# Mutating a minibinder against a Fusobacterium antitoxin

The target was the YwqK family antitoxin of a Fusobacterium toxin-antitoxin system.

Target sequence: MRKKFKMLLLIVGALTLFSACSSTQSDIRGEGNQRALAMAASKTLKKPIIYEKKWKTTGKVAMMDTFTDGKVEGEFRRYYINGNLIMRGYFKDGVVDGIWEDYYPNGKLIMSGYMRGHKKIGKWKYYDENGKLLGEVPYEQIPKEIIDINQTNLANFWKDIKDGK

Starting binder sequence: MITDDDKLLKRTIIQQFLFDDKGNVVVIISLTINDYKNKKTGEEKEQIILTVDFLDKSDQDFQ

The two are predicted to dock like this:
Amino acid sequence: MRKKFKMLLLIVGALTLFSACSSTQSDIRGEGNQRALAMAASKTLKKPIIYEKKWKTTGKVAMMDTFTDGKVEGEFRRYYINGNLIMRGYFKDGVVDGIWEDYYPNGKLIMSGYMRGHKKIGKWKYYDENGKLLGEVPYEQIPKEIIDINQTNLANFWKDIKDGK
Amino acid sequence: MITDDDKLLKRTIIQQFLFDDKGNVVVIISLTINDYKNKKTGEEKEQIILTVDFLDKSDQDFQ
Repeated sequence: MRKKFKMLLLIVGALTLFSACSSTQSDIRGEGNQRALAMAASKTLKKPIIYEKKWKTTGKVAMMDTFTDGKVEGEFRRYYINGNLIMRGYFKDGVVDGIWEDYYPNGKLIMSGYMRGHKKIGKWKYYDENGKLLGEVPYEQIPKEIIDINQTNLANFWKDIKDGK
Repeated sequence: MITDDDKLLKRTIIQQFLFDDKGNVVVIISLTINDYKNKKTGEEKEQIILTVDFLDKSDQDFQ
């Protein structure tokens, strides 16, 4: 109780200082300012802070990002409007590093593999919509049809975000 | 991090409200603190989630 109350007071204090420079309502509607708040909270509280943005239309999570010590650090996720995962990965030291997964709207994997320093490394597995493994190859050798499906899903996601859905 | 073996023990939600010029609540900033305990190991985990919710169709959207 008292630790959580002190935590809120620190966040309220930071928010109050932020609002002294501009309209707080206007400023916080910007996604960048919401992320900045989560980032500042992670530094002030010395704990990982997960920022979640929700779909306006459904209230389900659309984006999840993790901030630690004032930096993007840890897991991030993007979701379809239906609530299923589009992708997830990890930031380490400010770069994408670790396991990466992309998903069909039905919740099954499109492809998975490893990232290091923002780069795809090793062999990547890719699948059809029924979950059947189609191959395991360097990312550059994954069939264009599979890559195009994933790129279309991501483009639709960002369009829906921009359209306020 | 949080897996099927982690049981939610407690959820605390701390909120701040932001108002328009007419005194209506238009933004809710929430800090959700989830406390878990792993069923197999007994490890305790804390998850802190920040969300910002906008009340739909504020009067400002019709101006």

All structures and binding effects described here were computed, and would need experiments to confirm them.

## 1. V27→E

In the presence of V27→E, predicted binding appeared greatly diminished. On the binder's second strand, valine had rested against target I28. Glutamate instead hydrogen-bonded to target Q34, and the binder shifted, rearranging several other contacts. A charged group was probably a poor substitute beside that hydrophobic side chain. The starting design remained the parent.

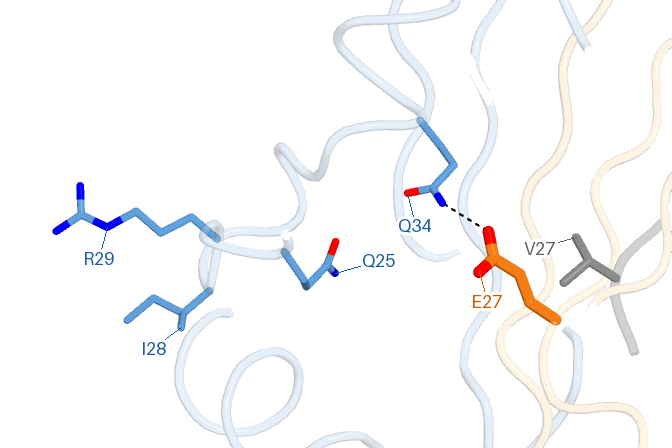
V27→E, with the old side chain in gray, the new one in orange, and target Q25, I28, R29 and Q34 in blue. Throughout, dashed lines are the polar contacts of just the one model drawn; only those that persist from model to model count as bonds in the text.

## 2. V52→I

When it came to V52→I, modelled binding stayed about where it was. Both side chains reached from the third strand to target I28 and Q34. The site seemed to accept an extra carbon without rewarding it, and the mutation was not kept.

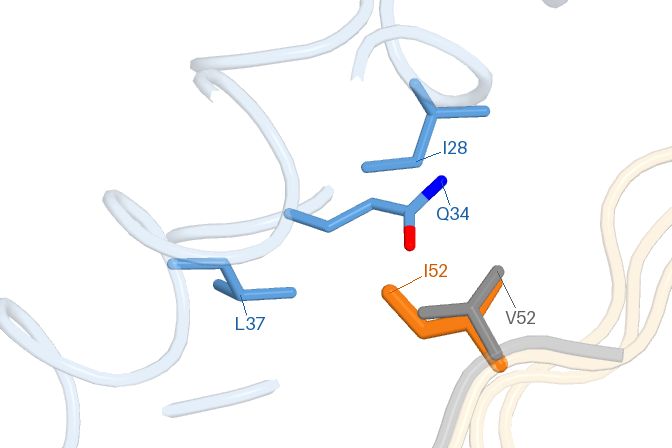
V52→I beside target I28, Q34 and L37.

## 3. I48→E and V52→Y

After I48→E and V52→Y, the binder showed a large loss in predicted affinity and could not be placed reliably on the target. In the parent's third strand, I48 had touched target K47 and I49 while its backbone hydrogen-bonded to target I50. Charge may have disturbed that pairing, or tyrosine may have crowded target I28 and Q34; the variant could not separate these possibilities.

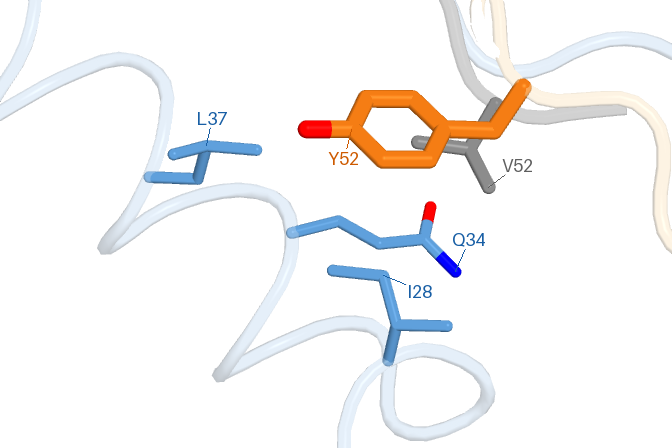
V52→Y laid onto the parent's pose, with target I28, Q34 and L37.

## 4. I49→W

Making I49→W sent computed binding down. Tryptophan preserved this third-strand position's contacts with target I50 and E52 and also reached target M64. The contacts did not explain the loss, though isoleucine's branched shape generally suits a strand well.

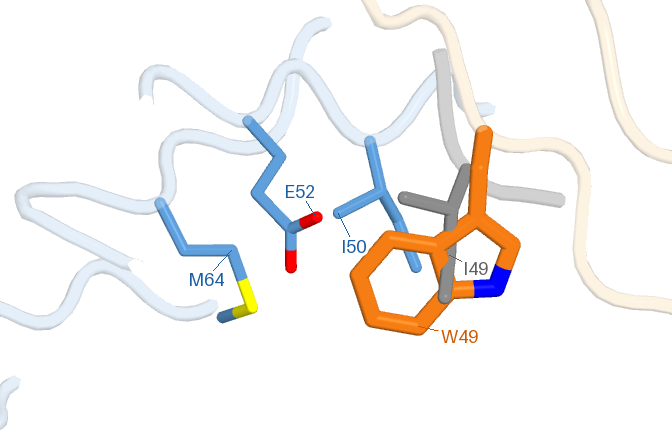
I49→W with target I50, E52 and M64.

## 5. I49→R

With I49→R present, predicted binding appeared diminished. Arginine still lay against target I50 and E52, and added a salt bridge to the latter. Two chemically different replacements had now gained an interaction yet fared worse, suggesting that isoleucine's compact shape mattered more than extra reach.

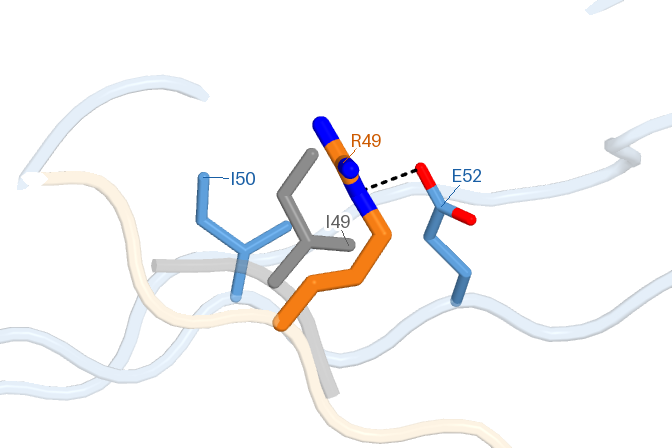
I49→R next to target I50 and E52.

## 6. Q15→W

As for Q15→W, modelled binding got worse. Neither glutamine nor tryptophan at this first-strand position made a lasting contact with the target, so the interface offered no direct explanation.

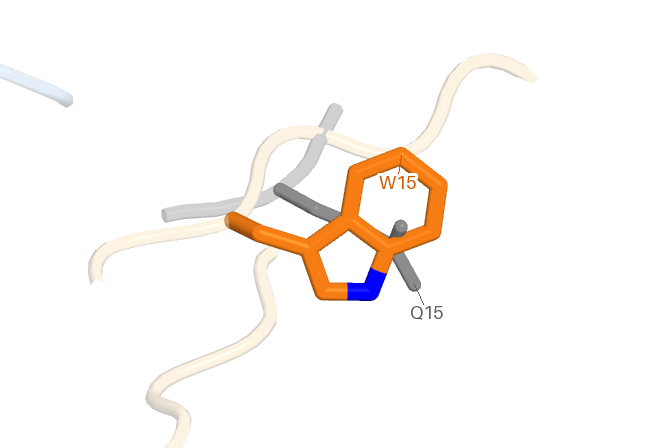
Q15→W, with no target residue near enough to be drawn.

## 7. F19→W and Q47→E

After F19→W and Q47→E, predicted affinity was roughly level with the parent's. Either ring at position 19, on the first strand, only grazed target Q25. On the third strand, glutamate leaned on target I50 as glutamine had. The unchanged contacts fitted the outcome, and neither mutation was retained.

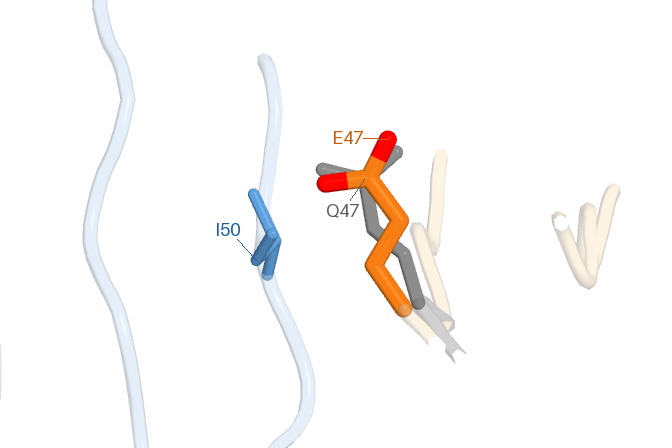
Q47→E alongside target I50.

## 8. F17→Q and D35→F

When F17→Q and D35→F were made together, computed binding went up. Position 17, on the first strand, had no stable target contact before or after. On the second strand, D35 had formed a salt bridge with target K4, whereas phenylalanine settled against target M7. The binder also shifted: its K10 met target M7, its I14 met target A14, and its Q16 moved from target L15 to F18.

Aromatic rings pair well with methionine, and covering this hydrophobic helix face may have been worth more than the salt bridge. Neither mutation was tested alone, however, so the credit belonged to the pair. This variant became the parent.

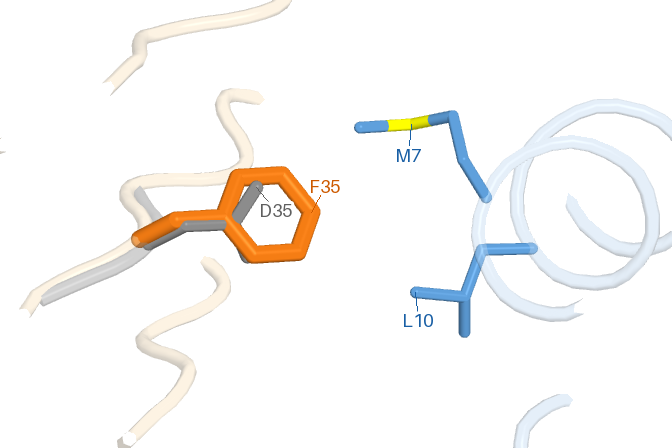
D35→F near target M7 and L10, with the old binder laid onto the new pose.

## 9. T51→K and Q60→W

In the presence of T51→K and Q60→W, predicted binding appeared sharply diminished, and no dependable bound arrangement emerged. Third-strand T51 had only brushed target E52 and K54, while loop residue Q60 had no consistent partner. Losing a strand-favoring threonine could have hurt, but so could adding a bulky ring to the loop.

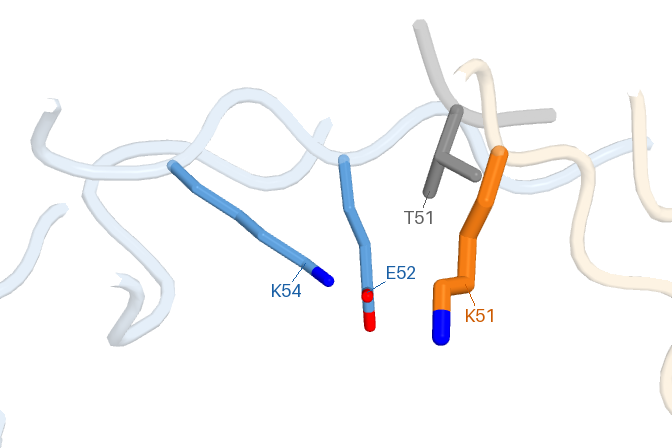
T51→K with target E52 and K54.

## 10. F62→N

When it came to F62→N, modelled binding held about steady. This loop phenylalanine near the binder's end had skimmed target K56 and G164, and asparagine made no persistent contact. Those glancing interactions apparently contributed little, and the parent stayed the same.

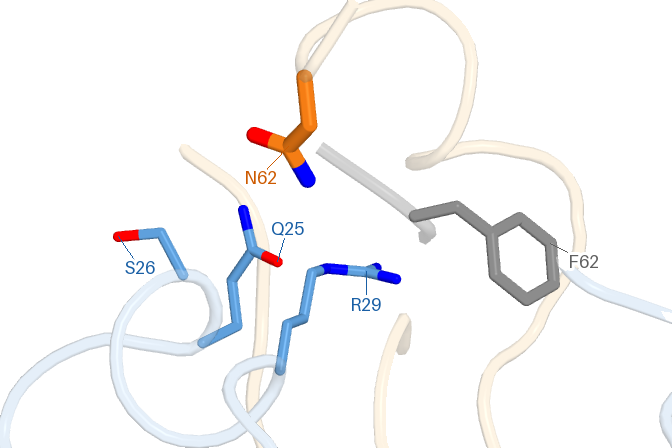
F62→N with target Q25, S26 and R29, the old binder superimposed on the new pose.

## 11. F62→L

After F62→L, the binder showed near parity with the parent in predicted affinity. Leucine also let go of target K56 and G164. With polar and hydrophobic replacements behaving alike, the position seemed peripheral, and F62 remained.

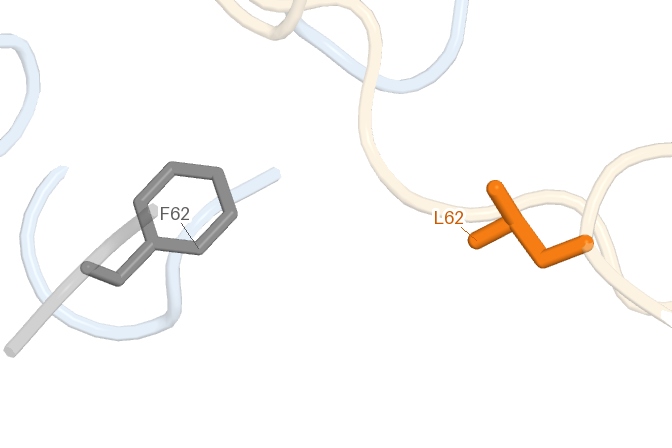
F62→L, with the old binder laid onto the new pose and no target residue close enough to show.

## 12. T51→F and V52→I

Introducing T51→F and V52→I brought computed binding down. Phenylalanine pressed against target K54, which threonine had scarcely reached, while position 52 kept target I28 and Q34. Elsewhere, binder K10, I14 and I29 lost contact with target M7, A14 and F18, respectively. Since V52→I had been neutral in the earlier parent, the ring was the likelier cause, perhaps by loosening the fit along the target helix, though it was never tested alone.

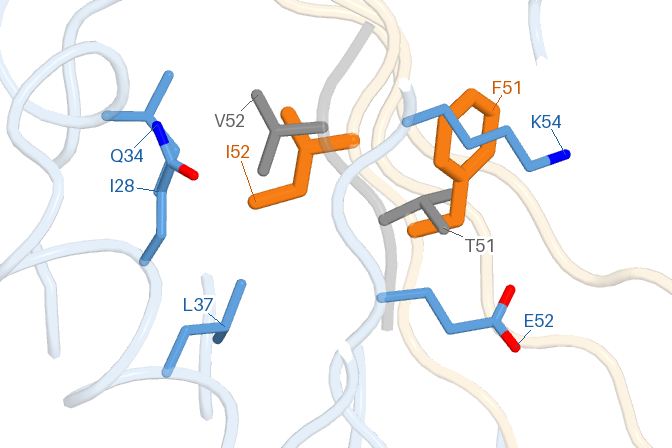
T51→F and V52→I among target I28, Q34, L37, E52 and K54.

## 13. F54→I

With F54→I in place, predicted binding appeared enhanced. Both side chains at this third-strand position lay against target R29. Binder K10, L18 and V27 actually lost contacts with target M7, I28 and Q25, respectively, so the contacts did not account for the gain. A smaller, strand-favoring side chain may simply have fitted better. The mutation joined F17→Q and D35→F in the new parent.

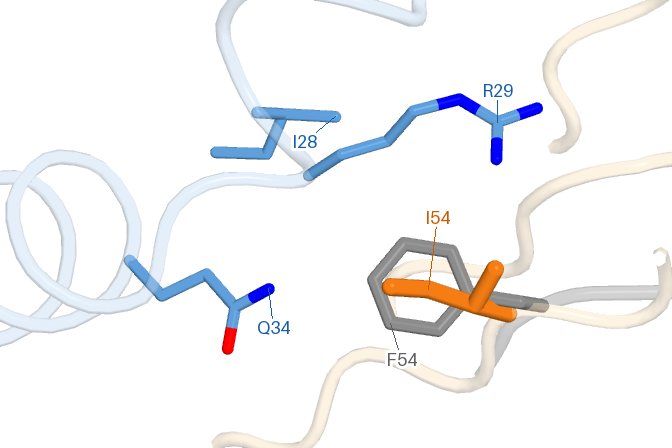
F54→I beside target I28, R29 and Q34.

## 14. I54→Q and S58→D

As for I54→Q with S58→D, modelled binding got worse. Glutamine stayed against target R29 and added a hydrogen bond to its backbone, while loop position 58 had no regular target contact in either form. The new bond may not have repaid the cost of stripping water from a polar group, although an effect of the aspartate could not be excluded.

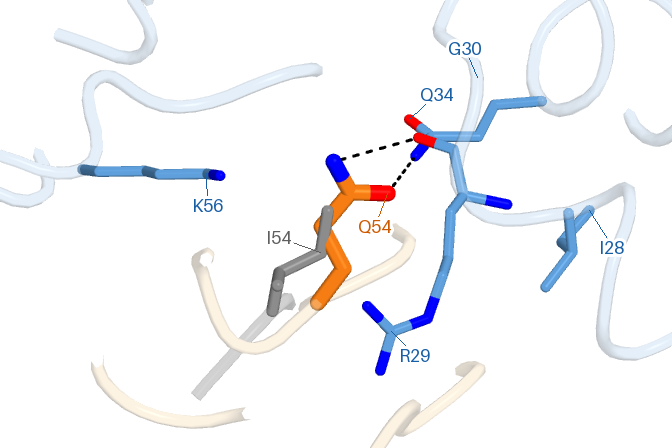
I54→Q with target I28, R29, G30, Q34 and K56.

## 15. L50→V

After L50→V, the binder showed a steep loss in predicted affinity. Leucine had extended from the third strand to L37 and A38 on a target helix. Valine kept the backbone hydrogen bonds to target I50 and E52, but the binder shifted and the side chain met target L15, I49 and Y51 instead. Strand pairing alone seemed insufficient, with leucine's extra length probably needed to seat the binder.

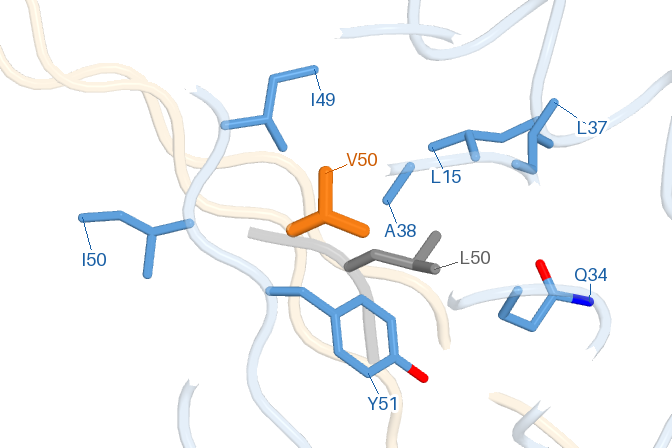
L50→V amid target L15, Q34, L37, A38, I49, I50 and Y51.

## 16. Q15→L and E46→G

Making Q15→L and E46→G drove computed binding far down and left the binder's placement uncertain. Third-strand E46 had lain against target K47 and formed a salt bridge with it, while Q15 had lightly touched target F18. Glycine cannot make that bridge and tends to destabilize strands, which offered a plausible cause. Yet position 15 had already proved sensitive to tryptophan, so either mutation could have contributed.

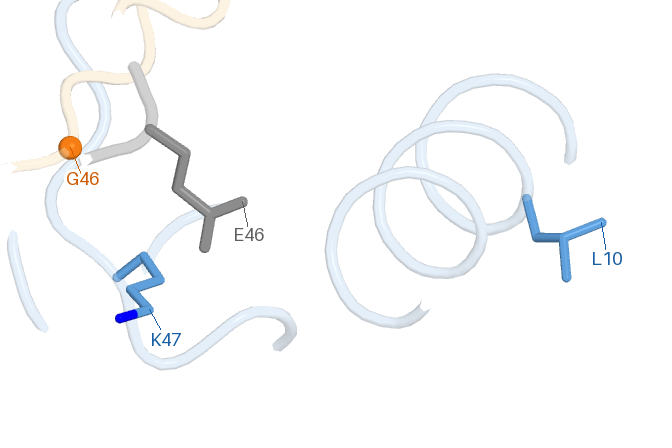
E46→G near target L10 and K47.

## 17. Q47→R

In the presence of Q47→R, predicted binding appeared essentially unaffected. Arginine maintained the contact with target I50, and binder T51 gained one with target E52. Glutamine, glutamate and arginine had all rested on target I50, suggesting that their carbon stems mattered more than their charge. The parent was retained.

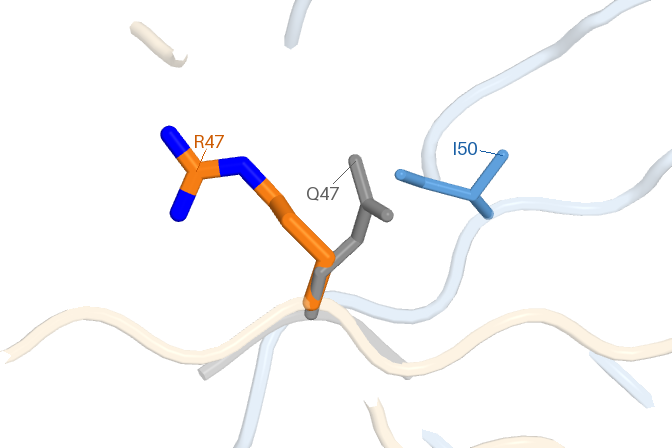
Q47→R next to target I50.

## 18. M1→Y

When it came to M1→Y, modelled binding stayed much as it was. The terminal methionine had grazed target R88 and Y90, and tyrosine grazed target E75 and Y90. Binder I33 and I48 gained contacts with target M7 and L10, respectively, while binder E46 lost its packing against target K47. These exchanges brought no clear advantage, and the mutation was not kept.

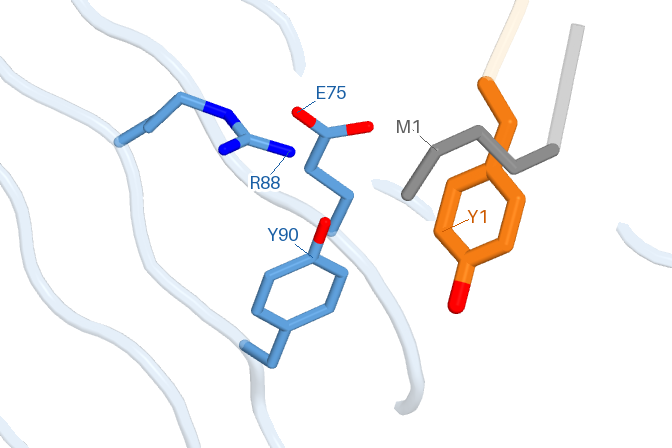
M1→Y with target E75, R88 and Y90.

## What the predictions favored

The best design carried F17→Q, D35→F and F54→I. It was predicted to bind better than the starting binder, and its interface was modelled with confidence.

Final binder sequence: MITDDDKLLKRTIIQQQLFDDKGNVVVIISLTINFYKNKKTGEEKEQIILTVDILDKSDQDFQ

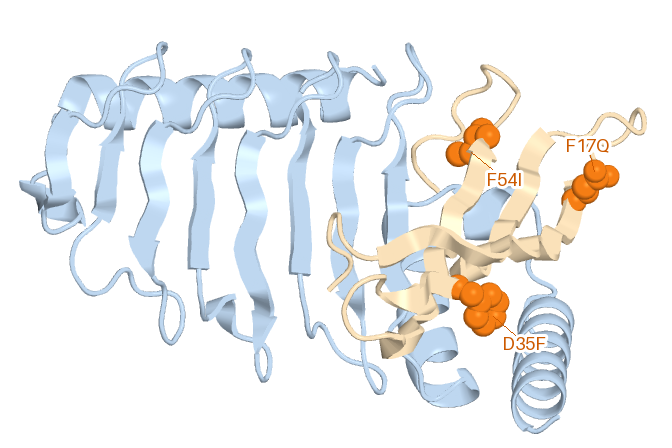
The whole final complex, with the target in pale blue, the binder in pale orange, and side chains that differ from the start as orange spheres.

The predictions favored a binder whose third strand paired with a target strand, through backbone hydrogen bonds from binder I48 and L50 to target I50 and E52. Along it, they preferred leucine at 50 to reach target L37 and A38, isoleucine at 49, valine or isoleucine at 52, and isoleucine over phenylalanine at 54, beside target R29.

In the favored design, hydrophobic binder residues I14, I29, L31, I33 and F35 covered the target helix from M7 to F18, although F35 was only assessed together with Q17. Acidic binder residues E44, E46, D53, D56 and D61 formed salt bridges with target K3, K47, K54, R29 and K56, respectively. Binder positions 1, 47 and 62 tolerated the replacements tried.

The predictions argued against glutamate at binder position 27, shortening L50, tryptophan at 15, and tryptophan or arginine at 49. Paired mutations cast less certain doubt on charge at 48, glycine at 46, large side chains at 51 or 52, and glutamine at 54. Overall, they favored hydrophobic side chains of fitting size on an intact strand, and an added hydrogen bond or salt bridge was no guarantee of better predicted binding.